Changes to a minibinder against a Hymenobacter STAS/SEC14 protein

The starting design was a 78-residue minibinder that sat with its third and fourth helices against a STAS/SEC14 domain-containing protein from Hymenobacter. All structures and binding effects described here are computed estimates that experiments would have to confirm.

Target sequence: MPIALLSTSEVLDLYHDEENDWLYLDWKGALELANVQEDCQHILTYIGRLGTKKALNDNSHITKISWELVKWVADVYLPATARAGMACVAWVHSQALECRSDVELLLPVADSRPPLLSMFDDVAAAYAWLRSVRLPAAPARR

Starting binder: MSIKTEAIKKLIDALESGDKDKVREALEEFAKYNTSRRAKRIADALEYLLKDPNITEEELRRHFSNIKQHVEKLLASQ

In silico complex, binder last:
């Protein structure tokens, strides 16, 4: 089944992977707090609208990420995604070593708070892991 | 051994111990003498974690182990 383009911007192509029922986030370029906030609001809206519980967050095309943005992701954005219903995220690292290092410092893998975050060197590994994650079933209704 | 390097090693030992008070003390000294971009990121990440009222002891130990690896890389670059 094809992936469906939901929105596009200077820094993000956002897709719904309909077969796997997850969001695919293809970030690109130099990310700063000011240039991602609108896209992040769109992502939150789509999590709620689609009811998807998984996301593949692809940073492999990111060349820079500001430290202010990394902190905002940790303090504000990831918690907001959990409140919107996101259960797990596969995070693909940037090839830029400083970006990877800054993310790894503050956004380490954690299994005690949603979303469950796991980090990968490439999309293929992230994809395989995300397919394998078993999520708790919703209460039996329908 | 320089004061800068001594402060780095003290922070590594504190992170290994898992003791929040030792980490706070070592971090204060580390930040005083280590002012590179990487060192400032390390200090800011630790300050963020130490201020989190909801972080569990298990989560904190995992973060300390993770950050210790970054401090070890900083030491190796001295």
């Amino acid at each position: 089944m094809p992936i469906a383009l939901l929105s596009t911007s200077e820094v993000l192509d956002l897709y719904h992977d309909e077969e796997n029922d997850w969001l695919y986030l293809d970030w690109k370029g130099a990310l700063e707090l000011a240039n991602v906030q609108e896209d992040c609001q769109h992502i939150l809206t789509y999590i709620g609208r689609l009811g998807t519980k998984k996301a593949l967050n692809d940073n492999s095309h990111i060349t820079k990420i500001s430290w202010e943005l990394v902190k905002w992701v940790a303090d504000v954005y990831l918690p907001a995604t959990a409140r919107a219903g996101m259960a797990c995220v596969a995070w693909v690292h940037s090839q830029a070593l400083e970006c990877r290092s800054d993310v790894e410092l503050l956004l380490p893998v954690a299994d005690s708070r949603p979303p469950l975050l796991s980090m990968f060197d490439d999309v293929a590994a992230a994809y395989a892991w995300l397919r394998s994650v078993r999520l708790p079933a919703a209460p039996a209704r329908r | 051994m320089s004061i800068k390097t001594e402060a780095i090693k003290k922070l590594i030992d504190a992170l290994e111990s898992g003791d929040k008070d030792k980490v706070r003390e070592a971090l204060e000294e580390f930040a005083k003498y280590n002012t590179s971009r990487r060192a400032k990121r390390i200090a800011d990440a630790l300050e963020y974690l130490l201020k989190d009222p909801n972080i569990t002891e298990e989560e904190l130990r995992r973060h300390f182990s993770n950050i210790k690896q970054h401090v070890e890389k900083l030491l190796a670059s001295q």

On binder helix 3, R37 and R41 reached an acidic patch formed by target E98 and D102, while D44 hydrogen-bonded to target W67 and Y48 to target D75. Binder I42 and, from helix 4, H70 both lay against target L105. Each new design was made from the best so far, the parent, and compared with it.

The first change, R41W, replaced an arginine that rested on target W67 and formed a salt bridge with D102. Computed binding went down sharply, and the binder could not be placed reliably. A rigid, neutral ring probably could not replace a flexible cation beside that carboxylate.

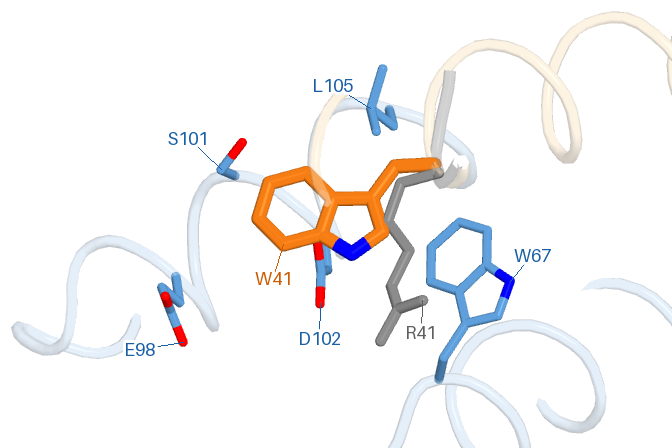
R41W overlaid on the parent's pose, with the old side chain gray, the new one orange, and target W67, E98, S101, D102 and L105 blue. Dashes in these pictures mark polar contacts in a single prediction; a bond that most other predictions lack is treated as absent in the text.

One turn earlier, R37T removed salt bridges to target E98 and D102. Computed binding went up, and this became the parent. The threonine made no lasting contact, but binder Y48 now reached target A110, and binder L49 and H63 reached V109. Closer packing against that target loop may have outweighed the lost charge pairs.

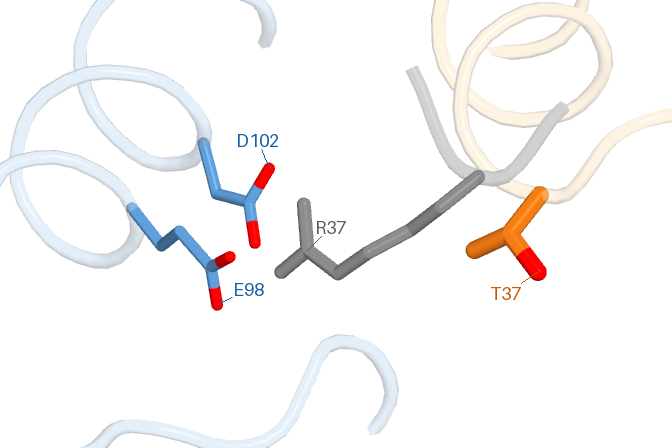
R37T beside target E98 and D102.

Next came R41E, Y48L and N66G. Besides the arginine, these replaced a tyrosine touching target D75, L106 and A110, and a helix 4 asparagine bonded to the backbone of target E104. Computed binding fell. In a shifted pose, E41 met target S101, L48 met W67, and G66 had no steady partner. Putting an acid near target D102 was one plausible cost.

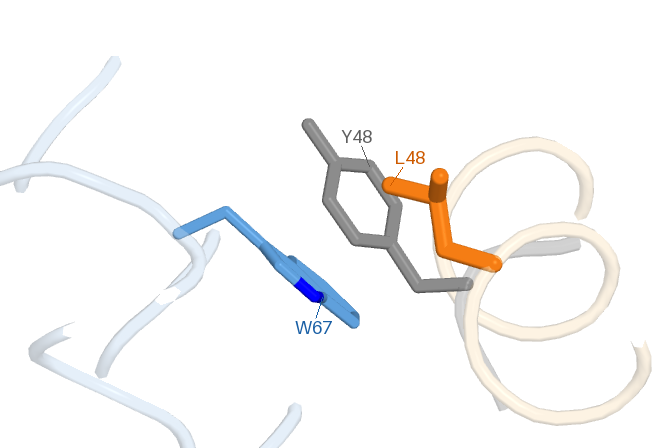
Y48L with target W67, the parent overlaid on the new pose.

H70V shortened the helix 4 residue lying across target S101 and L105. The drop in computed binding was large. Valine kept only L105, and binder Y48 lost its hydrogen bond to target D75, suggesting that the histidine helped seat the wider interface.

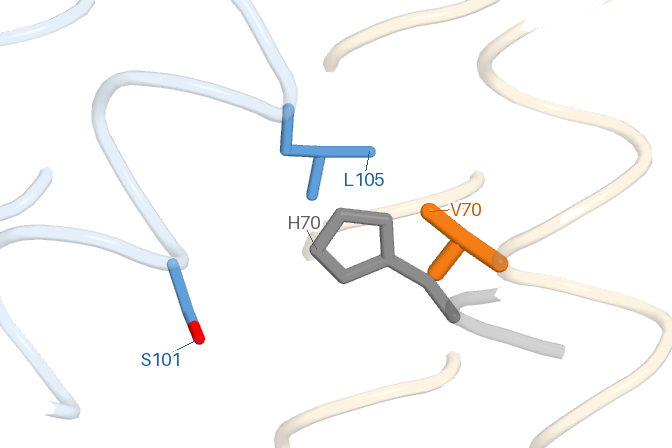
H70V beside target S101 and L105.

Y48I, H63I and H70T replaced three rings, whose target partners included D75, P108 and L105 respectively. Computed binding went far down. The binder shifted, with I48 on target K71, while I63 and T70 only grazed P108 and L105. The shorter, branched side chains probably lacked the reach of the rings.

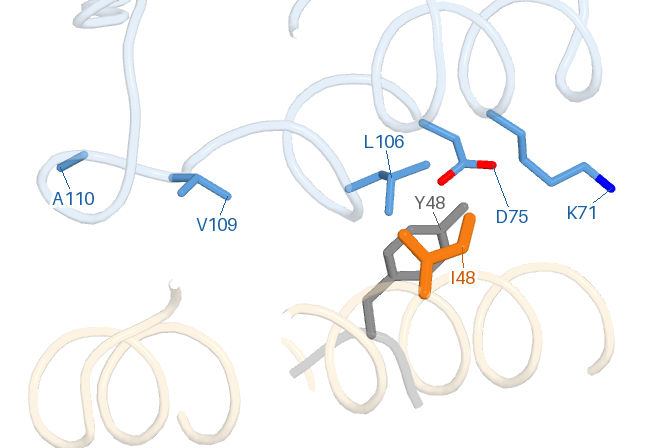
Y48I among target K71, D75, L106, V109 and A110.

R41F, D44M and Y48R altered the stripe of helix 3 that held target D102, W67 and D75. Computed binding dropped steeply. The pose moved so that R48 paired with target D102, F41 lay on L97, E98 and S101, and M44 brushed E98. An arginine two turns along apparently could not compensate for the original polar contacts.

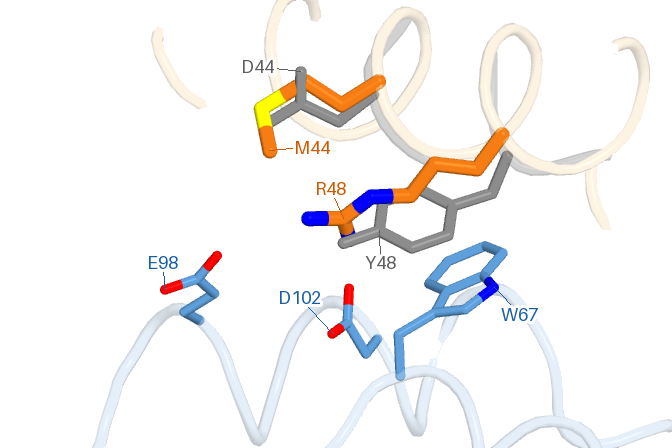
Y48R and D44M with target W67, E98 and D102, the parent overlaid on the new pose.

R38N and R41N removed both arginines paired with target D102, while A45Y enlarged an alanine resting on target L105. Computed binding fell heavily, and no dependable pose emerged. Lost charge pairing and crowding by the tyrosine were both plausible causes.

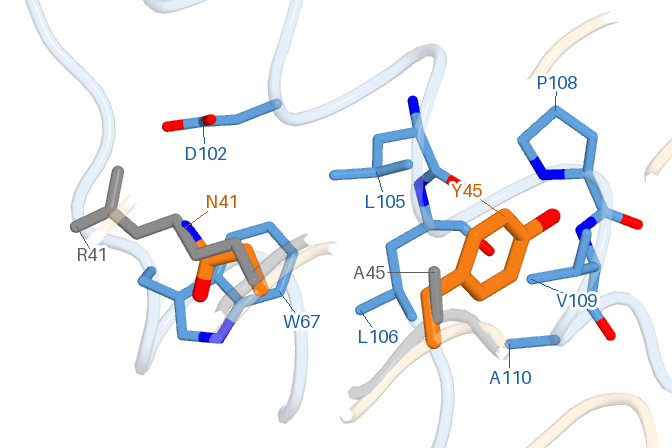
R41N and A45Y on the parent's pose, near target W67, D102, L105 and L106.

D44N, Y48P and H70Y changed residues that touched target W67, D75 and L105 respectively. Computed binding was much lower. The binder sat in a different pose, with N44 on target E104, P48 on L97 and S101, and Y70 on L105 and L106. Proline lacks a backbone hydrogen-bond donor and may have distorted helix 3.

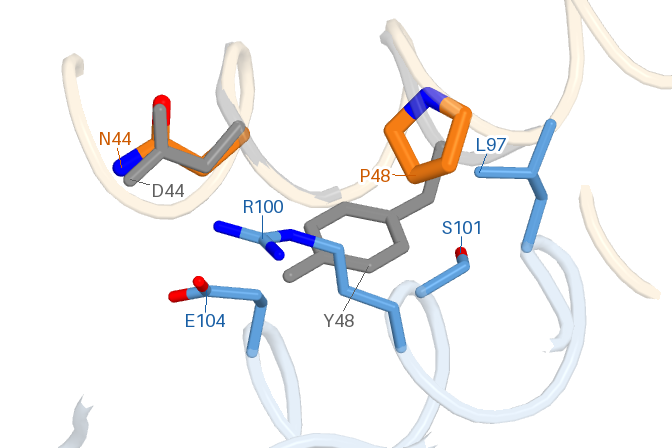
Y48P and D44N with target L97, R100, S101 and E104, the parent overlaid on the new pose.

R41Y, on its own, replaced the arginine spanning target W67 and D102. Computed binding went down sharply, leaving the placement uncertain. As with tryptophan, an aromatic ring seemed a poor trade for the salt bridge, even with a hydroxyl attached.

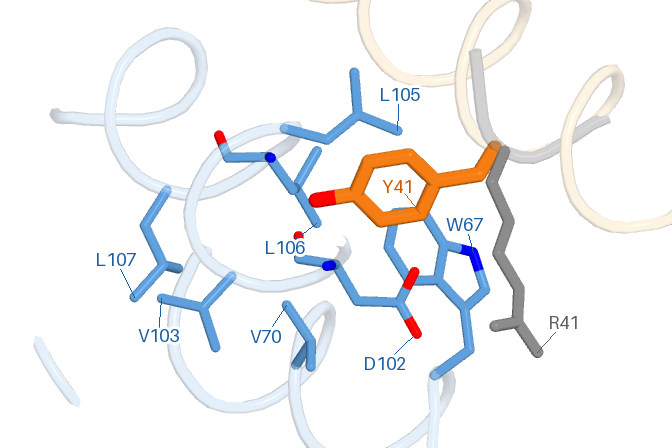
R41Y on the parent's pose, near target W67, D102, L105 and L106.

Another design combined R41F, A45T and Y48K, at positions facing target D102, L105 and D75. A large fall in computed binding followed, with no trustworthy pose to inspect. Losing R41 could have been enough, though the three effects could not be separated.

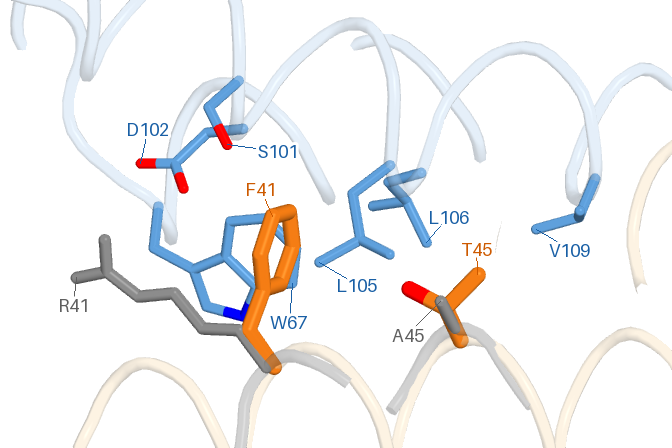
R41F and A45T on the parent's pose, near target W67, D102 and L105.

R41V, D44I and Y48F removed the polar groups bonding to target D102, W67 and D75. Computed binding ended far below the parent's. The binder found no clear position, perhaps because a wholly hydrophobic stripe lacked the polar pairings that set its register.

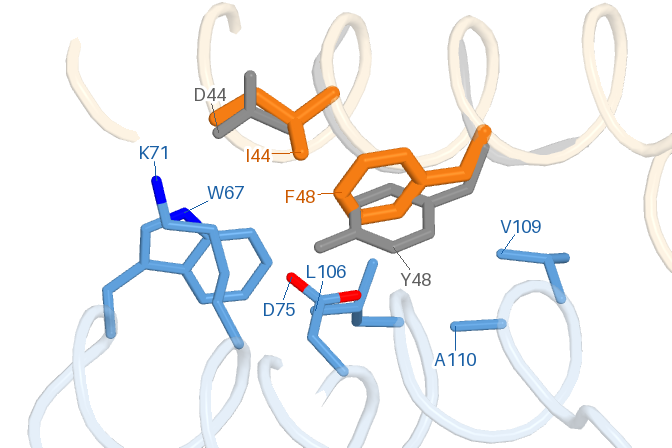
Y48F and D44I on the parent's pose, near target W67, K71, D75 and L106.

R38K kept the charge of a helix 3 residue that hydrogen-bonded to target S101 and paired with D102. Computed binding went down. Lysine held S101 but lost the salt bridge, and binder Y48 left target A110. In this pose, lysine may have brought a charge into the interface without pairing it well.

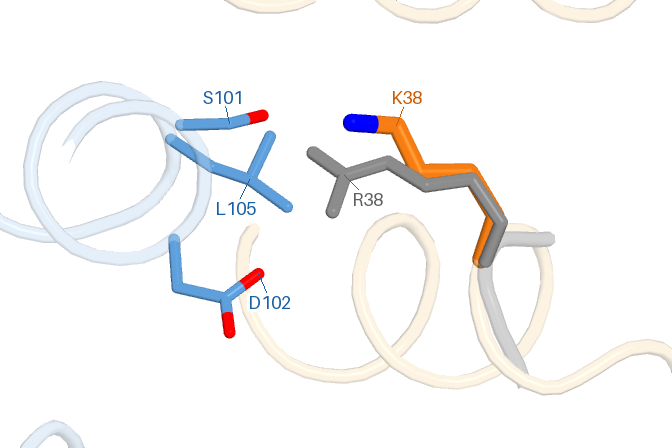
R38K beside target S101, D102 and L105.

I42E changed an isoleucine that, in this parent, only brushed target L105. Computed binding fell steeply, and no reliable pose remained. Light as that contact was, the position probably could not accommodate a carboxylate beside a leucine and near the acidic patch.

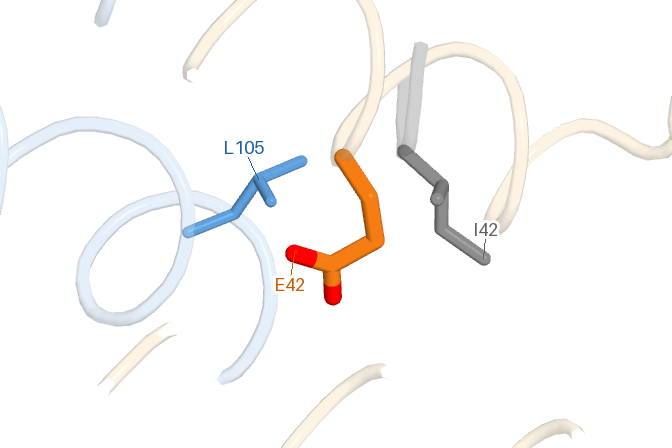
I42E beside target L105.

R38M and D44N altered the partners of target S101, D102 and W67, while I67Y enlarged a binder helix 4 residue that grazed target L105 and V109. Computed binding dropped a long way, and the complex was poorly defined. The tyrosine may have crowded the interface, but no single change could be blamed.

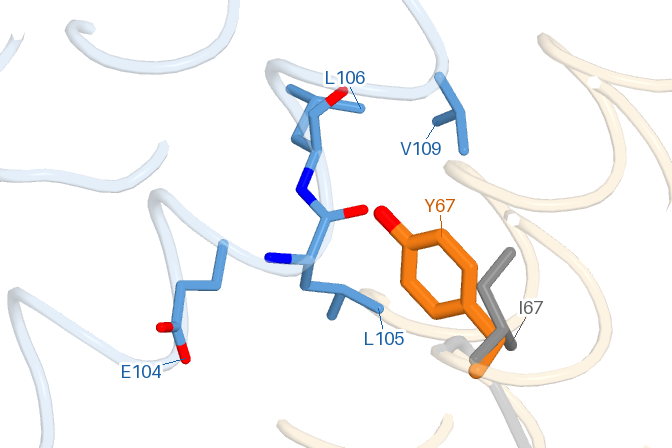
Binder I67Y on the parent's pose, near target E104, L105, L106 and V109.

T37F, Y48F and E59Q came together. The threonine had no steady partner, the tyrosine bonded to target D75, and the helix 4 glutamate skimmed target R113. Computed binding rose, making this the parent. F37 lay on target E98, F48 lay on K71, D75 and L106, and Q59 lightly touched V109, S112 and R113. Binder A45 also gained target W67. Added nonpolar packing was a likely contributor, and the tyrosine's hydrogen bond was dispensable in this combination.

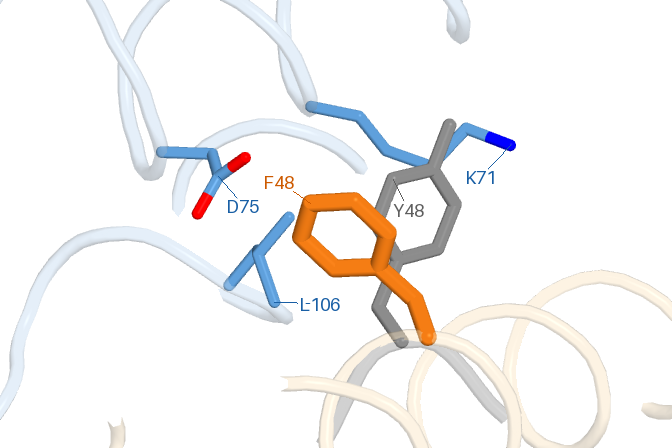
Y48F with target K71, D75 and L106, the parent overlaid on the new pose.

F37Q, A45V and L49Y then replaced the ring on target E98, the alanine on W67 and L105, and the leucine on L106. Computed binding declined. Yet Q37 hydrogen-bonded to target E98, V45 added L106, and Y49 bonded to the L106 backbone, so the contacts did not readily explain the loss.

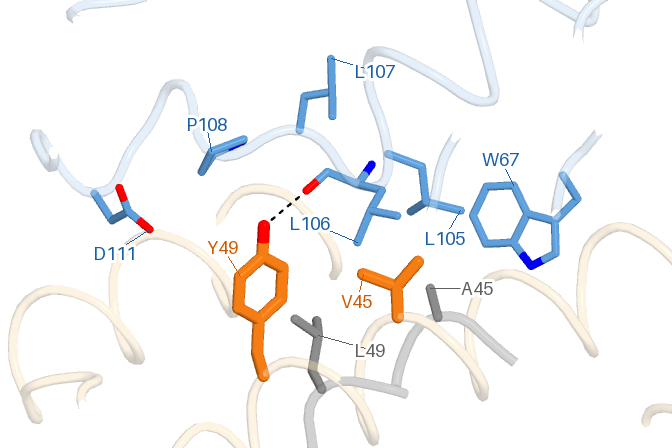
A45V and L49Y among target W67, L105, L106, L107, P108 and D111.

I3E in helix 1 and Q69L in helix 4 changed residues without steady target contacts, while R38L removed a salt bridge to target D102. Computed binding went up, and all three were carried forward. L38 only brushed target S101, but the binder shifted. F37 spread onto target L97 and S101, and R41 moved from W67 to E98 while keeping its salt bridge to D102. Releasing R38 may have allowed this reseating, although the other changes could have contributed.

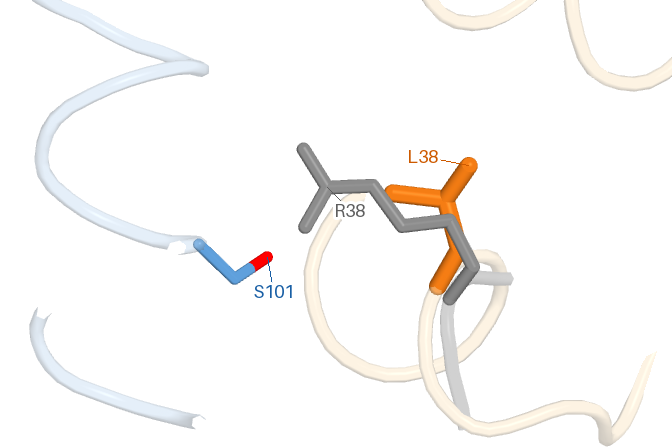
R38L with target S101, the parent overlaid on the new pose.

F37I, R41E and D52N replaced that ring on target L97, E98 and S101, the arginine bridging E98 and D102, and a loop aspartate paired with target K71. Computed binding fell sharply, with no settled pose. Repulsion between E41 and the acidic patch was the likeliest cause.

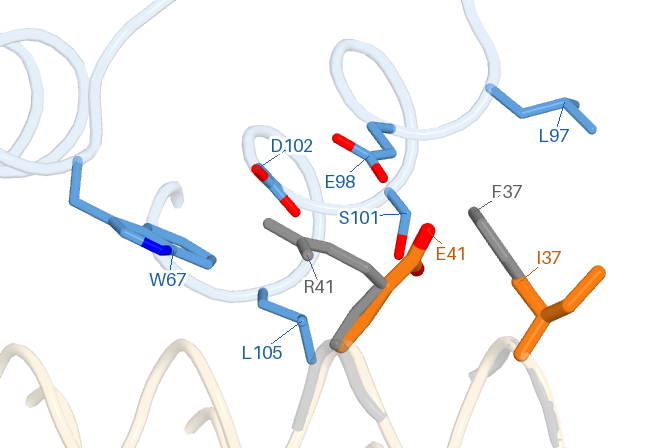
R41E and F37I on the parent's pose, near target L97, E98, S101 and D102.

R41E was also combined with D52P and R62N, changing the partners of target E98, D102 and K71, along with a helix 4 arginine lying against target R113. Computed binding went far down. None of the new residues held a contact in the shifted pose, binder F37 left target E98 and S101, and I42 left L105. Any relief of repulsion at target R113 was apparently too small to offset the lost salt bridges.

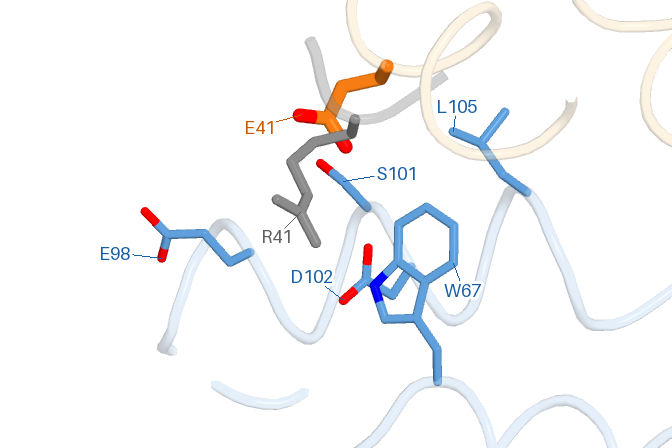
R41E among target W67, E98, S101, D102 and L105.

The best design overall carried I3E, R37F, R38L, Y48F, E59Q and Q69L relative to the start. Its computed binding was far higher, and its interface was predicted with confidence.

Final binder: MSEKTEAIKKLIDALESGDKDKVREALEEFAKYNTSFLAKRIADALEFLLKDPNITEEQLRRHFSNIKLHVEKLLASQ

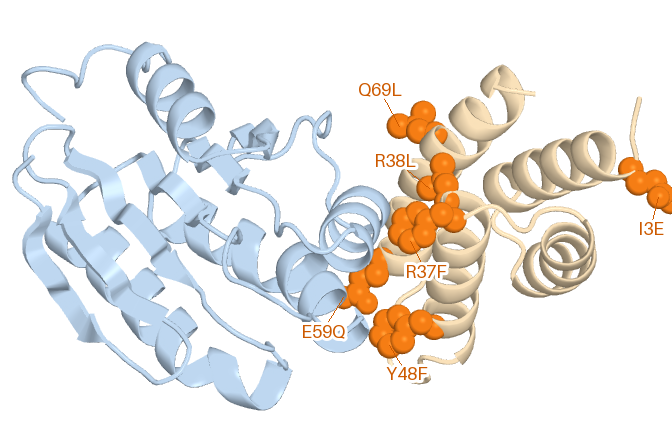
The final complex, with the target pale blue, the binder pale orange, and side chains that differ from the start as orange spheres.

Against this target, the predictions favor an arginine at binder position 41 facing target E98 and D102, since every design that replaced it lost computed binding. They also favor a hydrophobic I42 and a histidine at 70 around target L105, both supported by single changes. In the final model, target W67 received a hydrogen bond from binder D44 and packing from a small A45 and an aromatic F48, while binder F37 covered target L97, E98 and S101. Both phenylalanines arrived with other changes, so their separate value is less certain.

Polar side chains completed that interface, with binder D52 and Q59 engaging target K71, H63 bonding to target D75, and N66 and H70 bonding to the target backbone around E104. The predictions argue against acids at 41 or 42, aromatics at 41, and short branched residues at 70. Nor do they reward simply adding positive charge opposite the acidic patch, for the best design kept R41 and had nonpolar side chains at 37 and 38.